Interviewer: A phenylalanine lies on a strand of our target, NADH-quinone oxidoreductase subunit F, offering its ring to a binder.

The target sequence is: MPYYKNHVFVCTNQRTDGRASCQDCGAQELRDHMKKRSKELGLLGKGEVRINSAGCLNRCDEGPVMVVYPQGTWYTFMDKEDIDEIVDEHLIKGNEVERLKLEND

The starting minibinder is: SYSVEEFISLLLEYVGLKDEEELMKFMGVEDDPEFYYLMPAYSDMFNNGVDLKNIVDMMMDDD

Predicted structure:
């Protein structure tokens, strides 16, 4: 039994030199939304879901990114609707969201 | 790419610690199940090009 059912790392990296960063698209606000929704649904905690902010995950050119373990699934996201779908499908139901999924190769 | 064991060895060298017990204290991790759950995830990030400094910062972040 995994220690967390799903452990999410959301890139909220912000660059100060004008180059693209995940925070340019409001990633921090979207990560906060994800955590709030997950908490409201009773998902947060040991044996359930954990959601962390992360620095650069080395994929910022693919837009705001997150990665979900233990599966190693990478997602892009742009708005609250994307976040809600990831929560509802992946974190609750265990189904990967194919339209947002990034390749690992 | 590095195995989880190889990643742990590199991490220990990077932070200057001698073994996994010291690493657990460094991370503030209370028990072995959490440690062994986290190491594969951090190892995967490392193999995807996430640098060790960022990984250590994540380990120390109380989110």
């Amino acid at each position: 039994m995994p220690y967390y059912k799903n452990h999410v790392f959301v890139c909220t990296n912000q660059r100060t030199d004008g180059r693209a960063s995940c925070q340019d698209c409001g990633a921090q606000e979207l990560r906060d939304h994800m955590k709030k929704r997950s908490k409201e649904l009773g998902l947060l905690g040991k044996g359930e879901v954990r959601i962390n902010s992360a620095g650069c995950l080395n994929r910022c050119d693919e837009g705001p990114v997150m990665v979900v373990y233990p599966q190693g699934t990478w997602y892009t996201f742009m708005d609250k609707e994307d976040i809600d779908e990831i929560v509802d499908e992946h974190l609750i139901k265990g189904n990967e969201v194919e339209r947002l999924k990034l390749e690992n190769d | 790419s590095y195995s989880v064991e190889e990643f742990i060895s590199l991490l220990l060298e990077y932070v200057g610690l001698k073994d996994e017990e010291e690493l657990m204290k460094f991370m503030g991790v209370e028990d072995d199940p959490e440690f062994y759950y986290l190491m594969p995830a951090y190892s995967d990030m490392f193999n995807n090009g996430v640098d060790l400094k960022n990984i250590v910062d994540m380990m120390m972040d109380d989110d």

How does the binder meet that ring?

Designer: Its third helix lies across the target's Phe9 and Tyr69, while its fourth helix and acidic tail reach the stretch from Arg50 to Leu57. Every structure and every effect on binding here is a computed judgment of a modelled interface, not a measurement.

Interviewer: Weaker or stronger: the binder with valine in place of Pro33 and phenylalanine in place of Leu38?

Designer: Neither, by prediction, so the baseline, our best design so far, stands. Val33 rests on the target's Tyr3 as proline does. Phe38 gains packing against the target's Tyr4 and His7, but the binder's Glu34 loses its salt bridge to the target's Arg50, perhaps offsetting that.

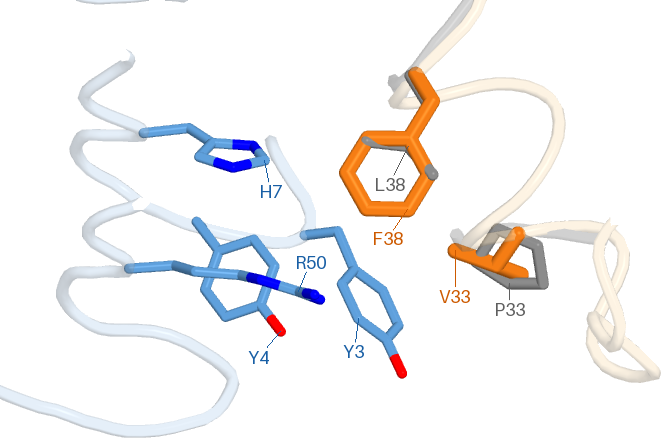
Phenylalanine in place of Leu38 and valine in place of Pro33 near the target's Tyr3, Tyr4, His7 and Arg50, with old side chains gray, new ones orange and target residues blue. The close-ups each come from a single predicted structure, whose polar contacts are dashed; only those that persist from model to model count as bonds in the text.

Interviewer: With valine in place of Ala41 and leucine in place of Met45, does binding go down?

Designer: No, predicted binding goes up, and both join the baseline. In the third helix, Val41 reaches the target's Phe9 as well as Tyr69, where alanine meets only Tyr69. Leu45 keeps methionine's contacts with both rings. Branched hydrophobic side chains may fit this aromatic surface more snugly, though neither mutation is tested alone.

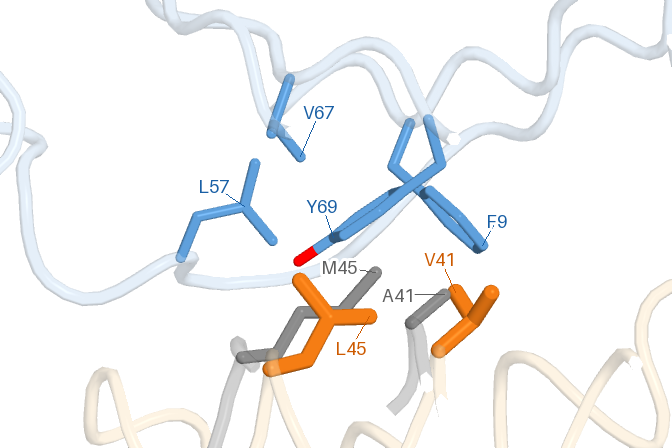
Valine in place of Ala41 and leucine in place of Met45, beside the target's Phe9 and Tyr69.

Interviewer: Is the variant with serine in place of Tyr37 and isoleucine in place of Leu45 a weaker or stronger partner?

Designer: Apparently neither, in the model, so neither is kept. Ser37 gives up tyrosine's contacts with the target's Tyr4 and His7 but hydrogen-bonds to the backbone of Tyr3. Ile45 packs against the same rings as leucine. The tyrosine ring seems dispensable, although new polar contacts elsewhere may compensate.

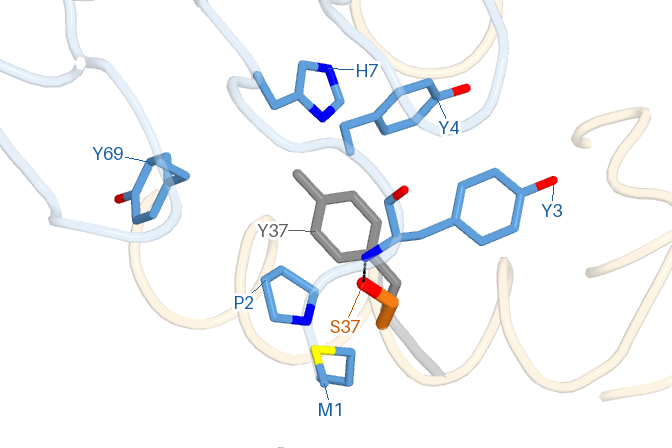
Serine in place of Tyr37, near the target's Tyr3, Tyr4 and His7.

Interviewer: Up, down or flat: alanine in place of Asn48?

Designer: Flat, as computed, and we keep asparagine. Alanine loses contact with the target's Trp74, which apparently matters little. The hydrogen bond to the target's Asn58 survives because it comes from the binder's backbone.

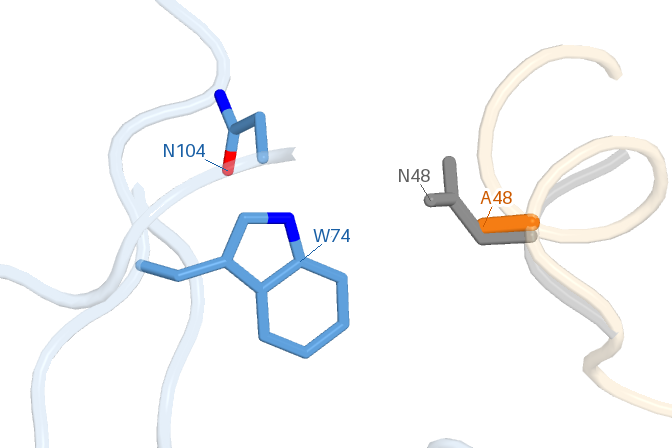
Alanine in place of Asn48, near the target's Trp74.

Interviewer: Weaker or stronger with phenylalanine in place of Tyr42 and glutamine in place of Asn48?

Designer: Neither is predicted, so the baseline holds. Phe42 still leans on the target's Phe9, suggesting that the hydroxyl is unnecessary. Gln48 trades packing against the target's Trp74 for a hydrogen bond to it, without evident benefit.

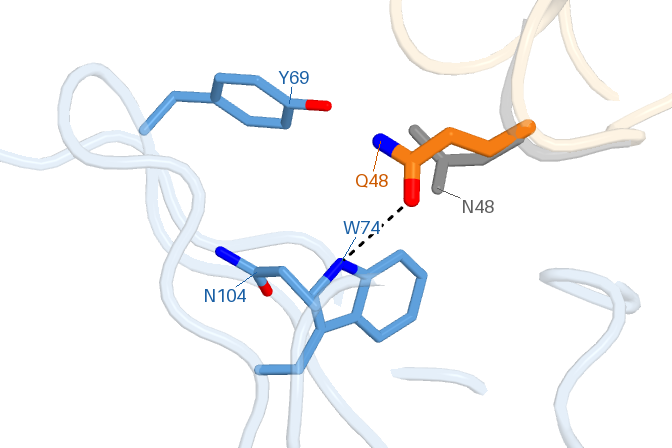
Glutamine in place of Asn48, near the target's Tyr69 and Trp74.

Interviewer: Does binding fall with phenylalanine in place of Asp44 and glutamine in place of Asn54?

Designer: Yes, it is predicted to fall, and both are dropped. In the baseline, Asp44 hydrogen-bonds to the target's Tyr69, and Asn54, in the fourth helix, to the backbone of the target's Gly55 and Cys56. The variant has no reliably modelled pose, so its contacts cannot explain the loss.

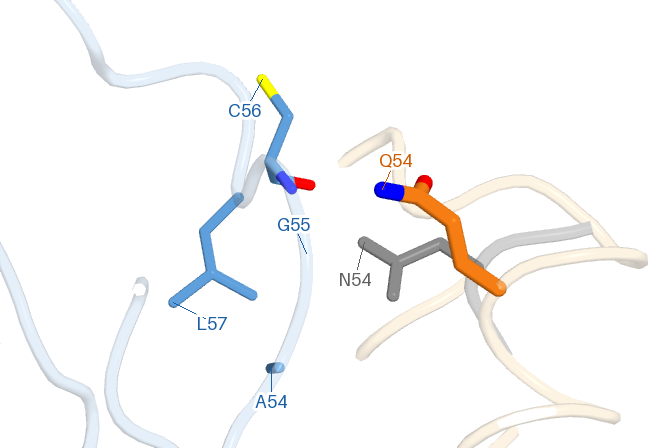
Glutamine in place of Asn54, beside the target's Gly55 and Cys56.

Interviewer: Does glycine in place of Asp61 make a weaker or stronger partner?

Designer: Neither, the model suggests, and aspartate stays. This tail residue only grazes the target's Arg50, Asn52 and Ser53, and glycine makes no lasting contact, so there seems little to lose.

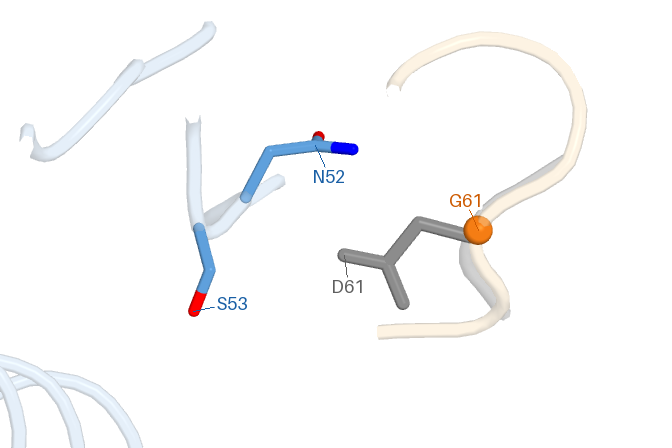
Glycine in place of Asp61, near the target's Asn52 and Ser53.

Interviewer: Up, down or flat for arginine in place of Asn48 with glutamate in place of Asp61?

Designer: Up, by prediction, and both are carried forward. Glu61, one carbon longer than aspartate, forms a salt bridge with the target's Arg31 and hydrogen-bonds to Asn52 and Ser53. Arg48 keeps its backbone bond and pairs with the target's Asp105. The extra reach at 61 is a plausible cause, but this step cannot divide the credit.

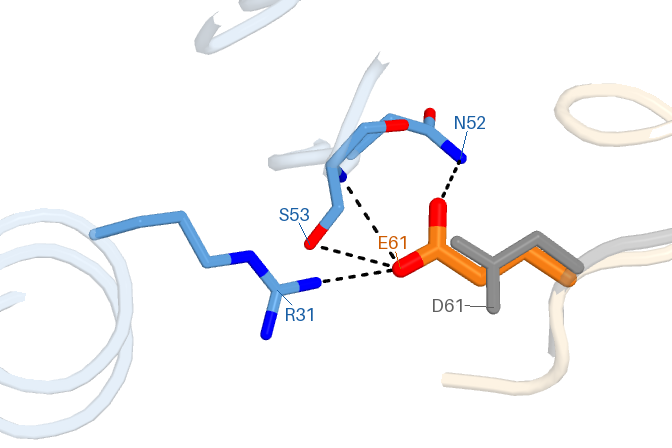
Glutamate in place of Asp61, beside the target's Arg31, Asn52 and Ser53.

Interviewer: Weaker or stronger: leucine in place of Val50?

Designer: Weaker in the prediction, so valine remains. From the loop between the helices, either residue touches the target's Leu57. With leucine, however, the binder's Asn54 loses its hydrogen bond to the backbone of the target's Cys56. The extra bulk may nudge that region out of position.

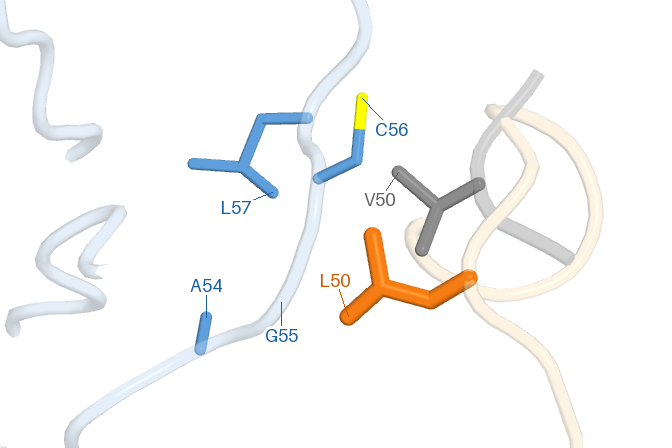
Leucine in place of Val50, near the target's Gly55, Cys56 and Leu57.

Interviewer: After putting arginine in place of Asn54 and histidine in place of Glu61, does binding drop?

Designer: Yes, the predicted drop is large, and neither is kept. Arg54 still touches the target's Gly55 but loses asparagine's bonds to the target backbone. His61 merely brushes the target's Asn52, without glutamate's salt bridge or hydrogen bonds. Either loss could be responsible.

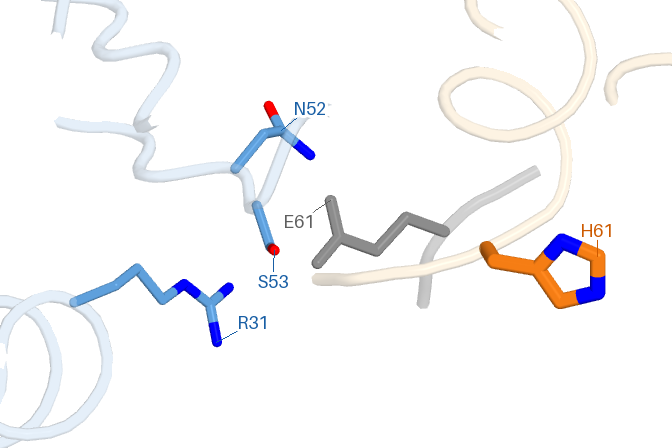
Histidine in place of Glu61, near the target's Arg31, Asn52 and Ser53.

Interviewer: Is the binder with phenylalanine in place of Asp44 and tyrosine in place of Glu61 a weaker or stronger partner?

Designer: Weaker, it appears from the model, so the baseline stands. Phe44 packs against the target's Val67, Tyr69 and Gly72 but cannot hydrogen-bond to Tyr69. Tyr61 finds no stable contact. The added hydrophobic surface seemingly fails to repay the lost polar bonds.

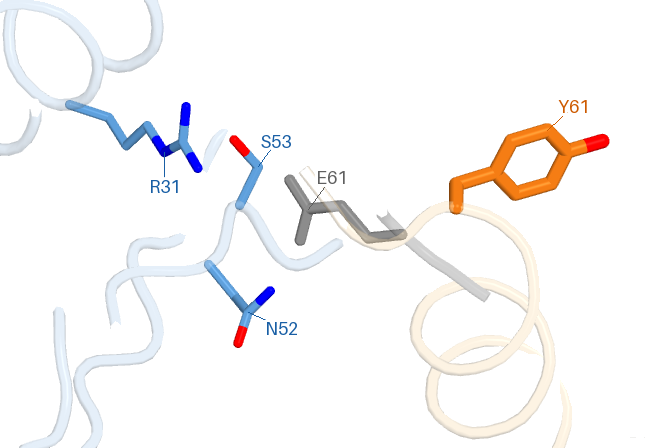
Tyrosine in place of Glu61, near the target's Arg31, Asn52 and Ser53.

Interviewer: Up, down or flat: methionine in place of Tyr37?

Designer: Sharply up, as computed, and it enters the baseline. Tyrosine lies against the target's Pro2, Tyr3 and Tyr4. Methionine shifts to Met1, Pro2 and Tyr3, while the binder's Leu38 now settles against Tyr3 and Tyr4. A flexible hydrophobic chain probably lets the target's N-terminus nestle against the helix. This mutation comes alone, so the credit is its own.

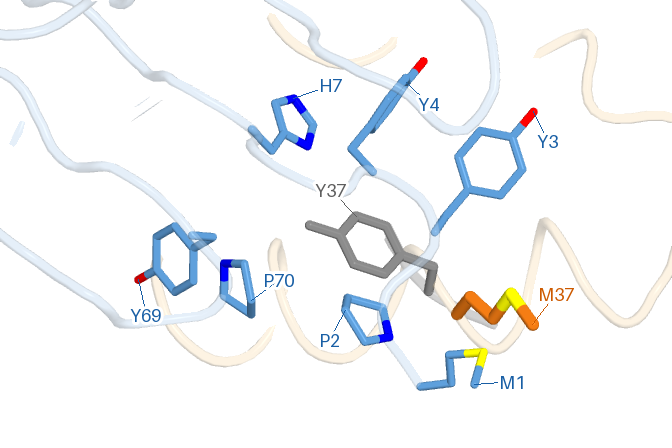
Methionine in place of Tyr37, beside the target's Met1, Pro2, Tyr3 and Tyr4.

Interviewer: Weaker or stronger with tyrosine in place of Met37 and methionine in place of Leu45?

Designer: Weaker, by prediction, so both reversions are dropped. Tyr37 exchanges the target's Met1 and Pro2 for Tyr4 and His7, and the binder's Leu38 loses its packing. Met45 touches the same rings as leucine. That fits the previous step, although position 45 may contribute too.

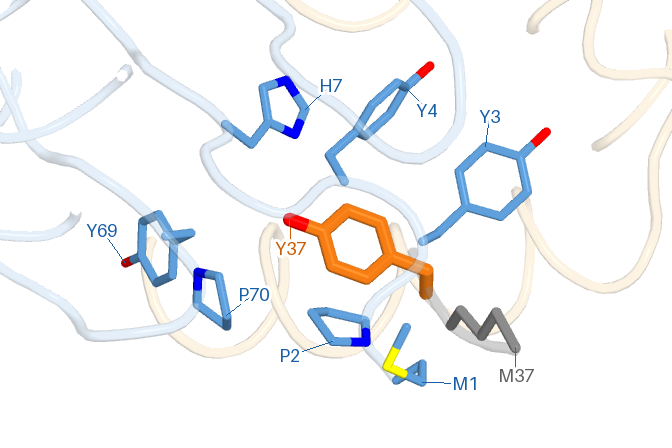
Tyrosine in place of Met37, near the target's Met1, Pro2, Tyr3, Tyr4 and His7.

Interviewer: Does binding decline with histidine in place of Met58 and glutamine in place of Glu61?

Designer: Yes, steeply in the model, and we keep neither. His58 still meets the target's Ala54 but loses methionine's packing on Phe9 and its backbone bonds to Arg50 and Asn52. Gln61 has glutamate's length without its charge and holds no lasting contact. Charge may therefore matter, though the two effects cannot be separated.

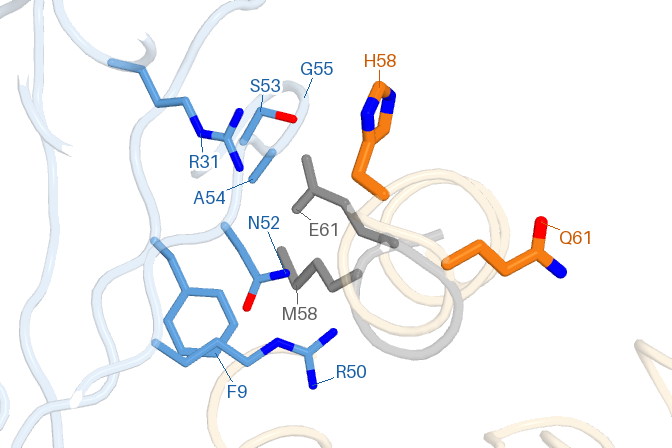
Histidine in place of Met58 and glutamine in place of Glu61, near the target's Phe9, Arg31, Asn52, Ser53 and Ala54.

Interviewer: Do glutamate in place of Asn54 and glutamate in place of Asp62 give a weaker or stronger partner?

Designer: A much weaker one is predicted, so the baseline holds. Glu54 keeps a bond to the backbone of the target's Gly55 but loses the one to Cys56. Either acid at 62 only skims the target's Lys35. Suspicion falls on position 54, where asparagine's short amide can both donate and accept hydrogen bonds.

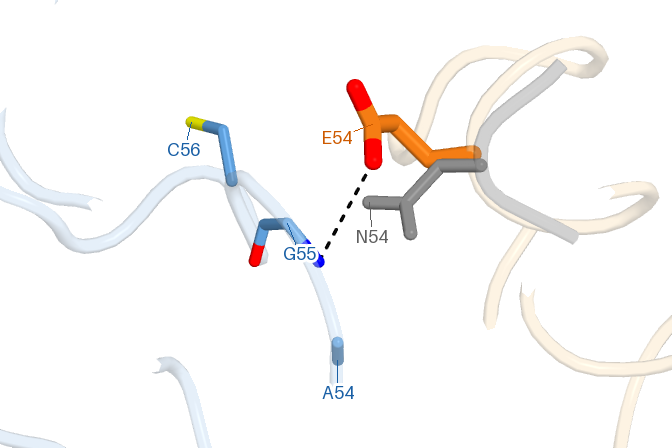
Glutamate in place of Asn54, beside the target's Ala54, Gly55 and Cys56.

Interviewer: Up, down or flat for methionine in place of Leu45 with aspartate in place of Glu61?

Designer: Far down, by prediction, and neither is kept. Met45 retains leucine's partners. Asp61 still pairs with the target's Arg31 but loses its packing and side-chain bond with Ser53, and the binder's Arg48, Met58 and Asp63 also lose polar contacts. The shorter acid may pull the tail out of position, though methionine could share the blame.

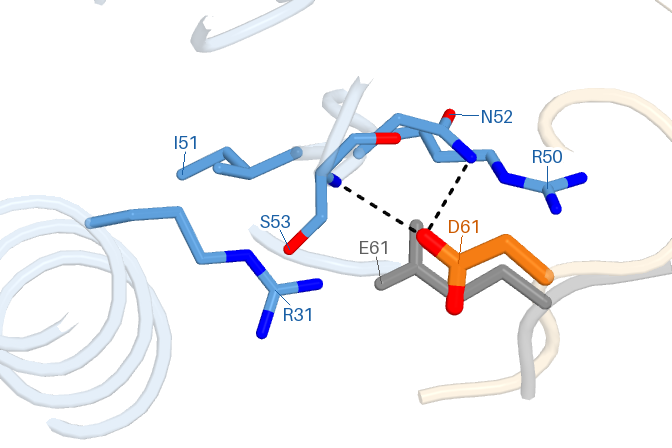
Aspartate in place of Glu61, near the target's Arg31, Asn52 and Ser53.

Interviewer: Which design comes out best overall?

Designer: The one carrying Met37, Val41, Leu45, Arg48 and Glu61, with a confidently modelled interface and far better predicted binding than the start.

Its sequence is: SYSVEEFISLLLEYVGLKDEEELMKFMGVEDDPEFYMLMPVYSDLFNRGVDLKNIVDMMMEDD

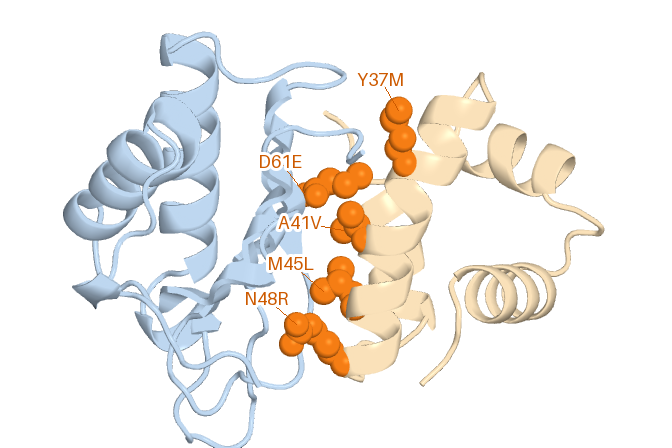
The whole final complex, with the target pale blue, the binder pale orange and side chains that differ from the start as orange spheres.

Interviewer: So what does this target want from a binder?

Designer: The predictions favor a hydrophobic core with polar anchors. On the binder, Val41, Leu45, Met58 and an aromatic ring at 42 cover the target's Phe9, with Asp44 bonding to its Tyr69. Flexible Met37, the clearest single gain, joins Leu38 against the target's N-terminus.

They also favor asparagine at binder position 54, facing the target's Gly55 and Cys56 backbone, and glutamate at 61, with the charge and length to engage the target's Arg31, Asn52 and Ser53. Binder position 48 looks tolerant: it bonds through its backbone, and arginine's salt bridge is absent from the final model.

They disfavor tyrosine at 37 and leucine at 50. With less certainty, since these mutations come in pairs, they advise against phenylalanine at 44, histidine at 58, longer side chains at 54, and shorter or uncharged replacements for Glu61.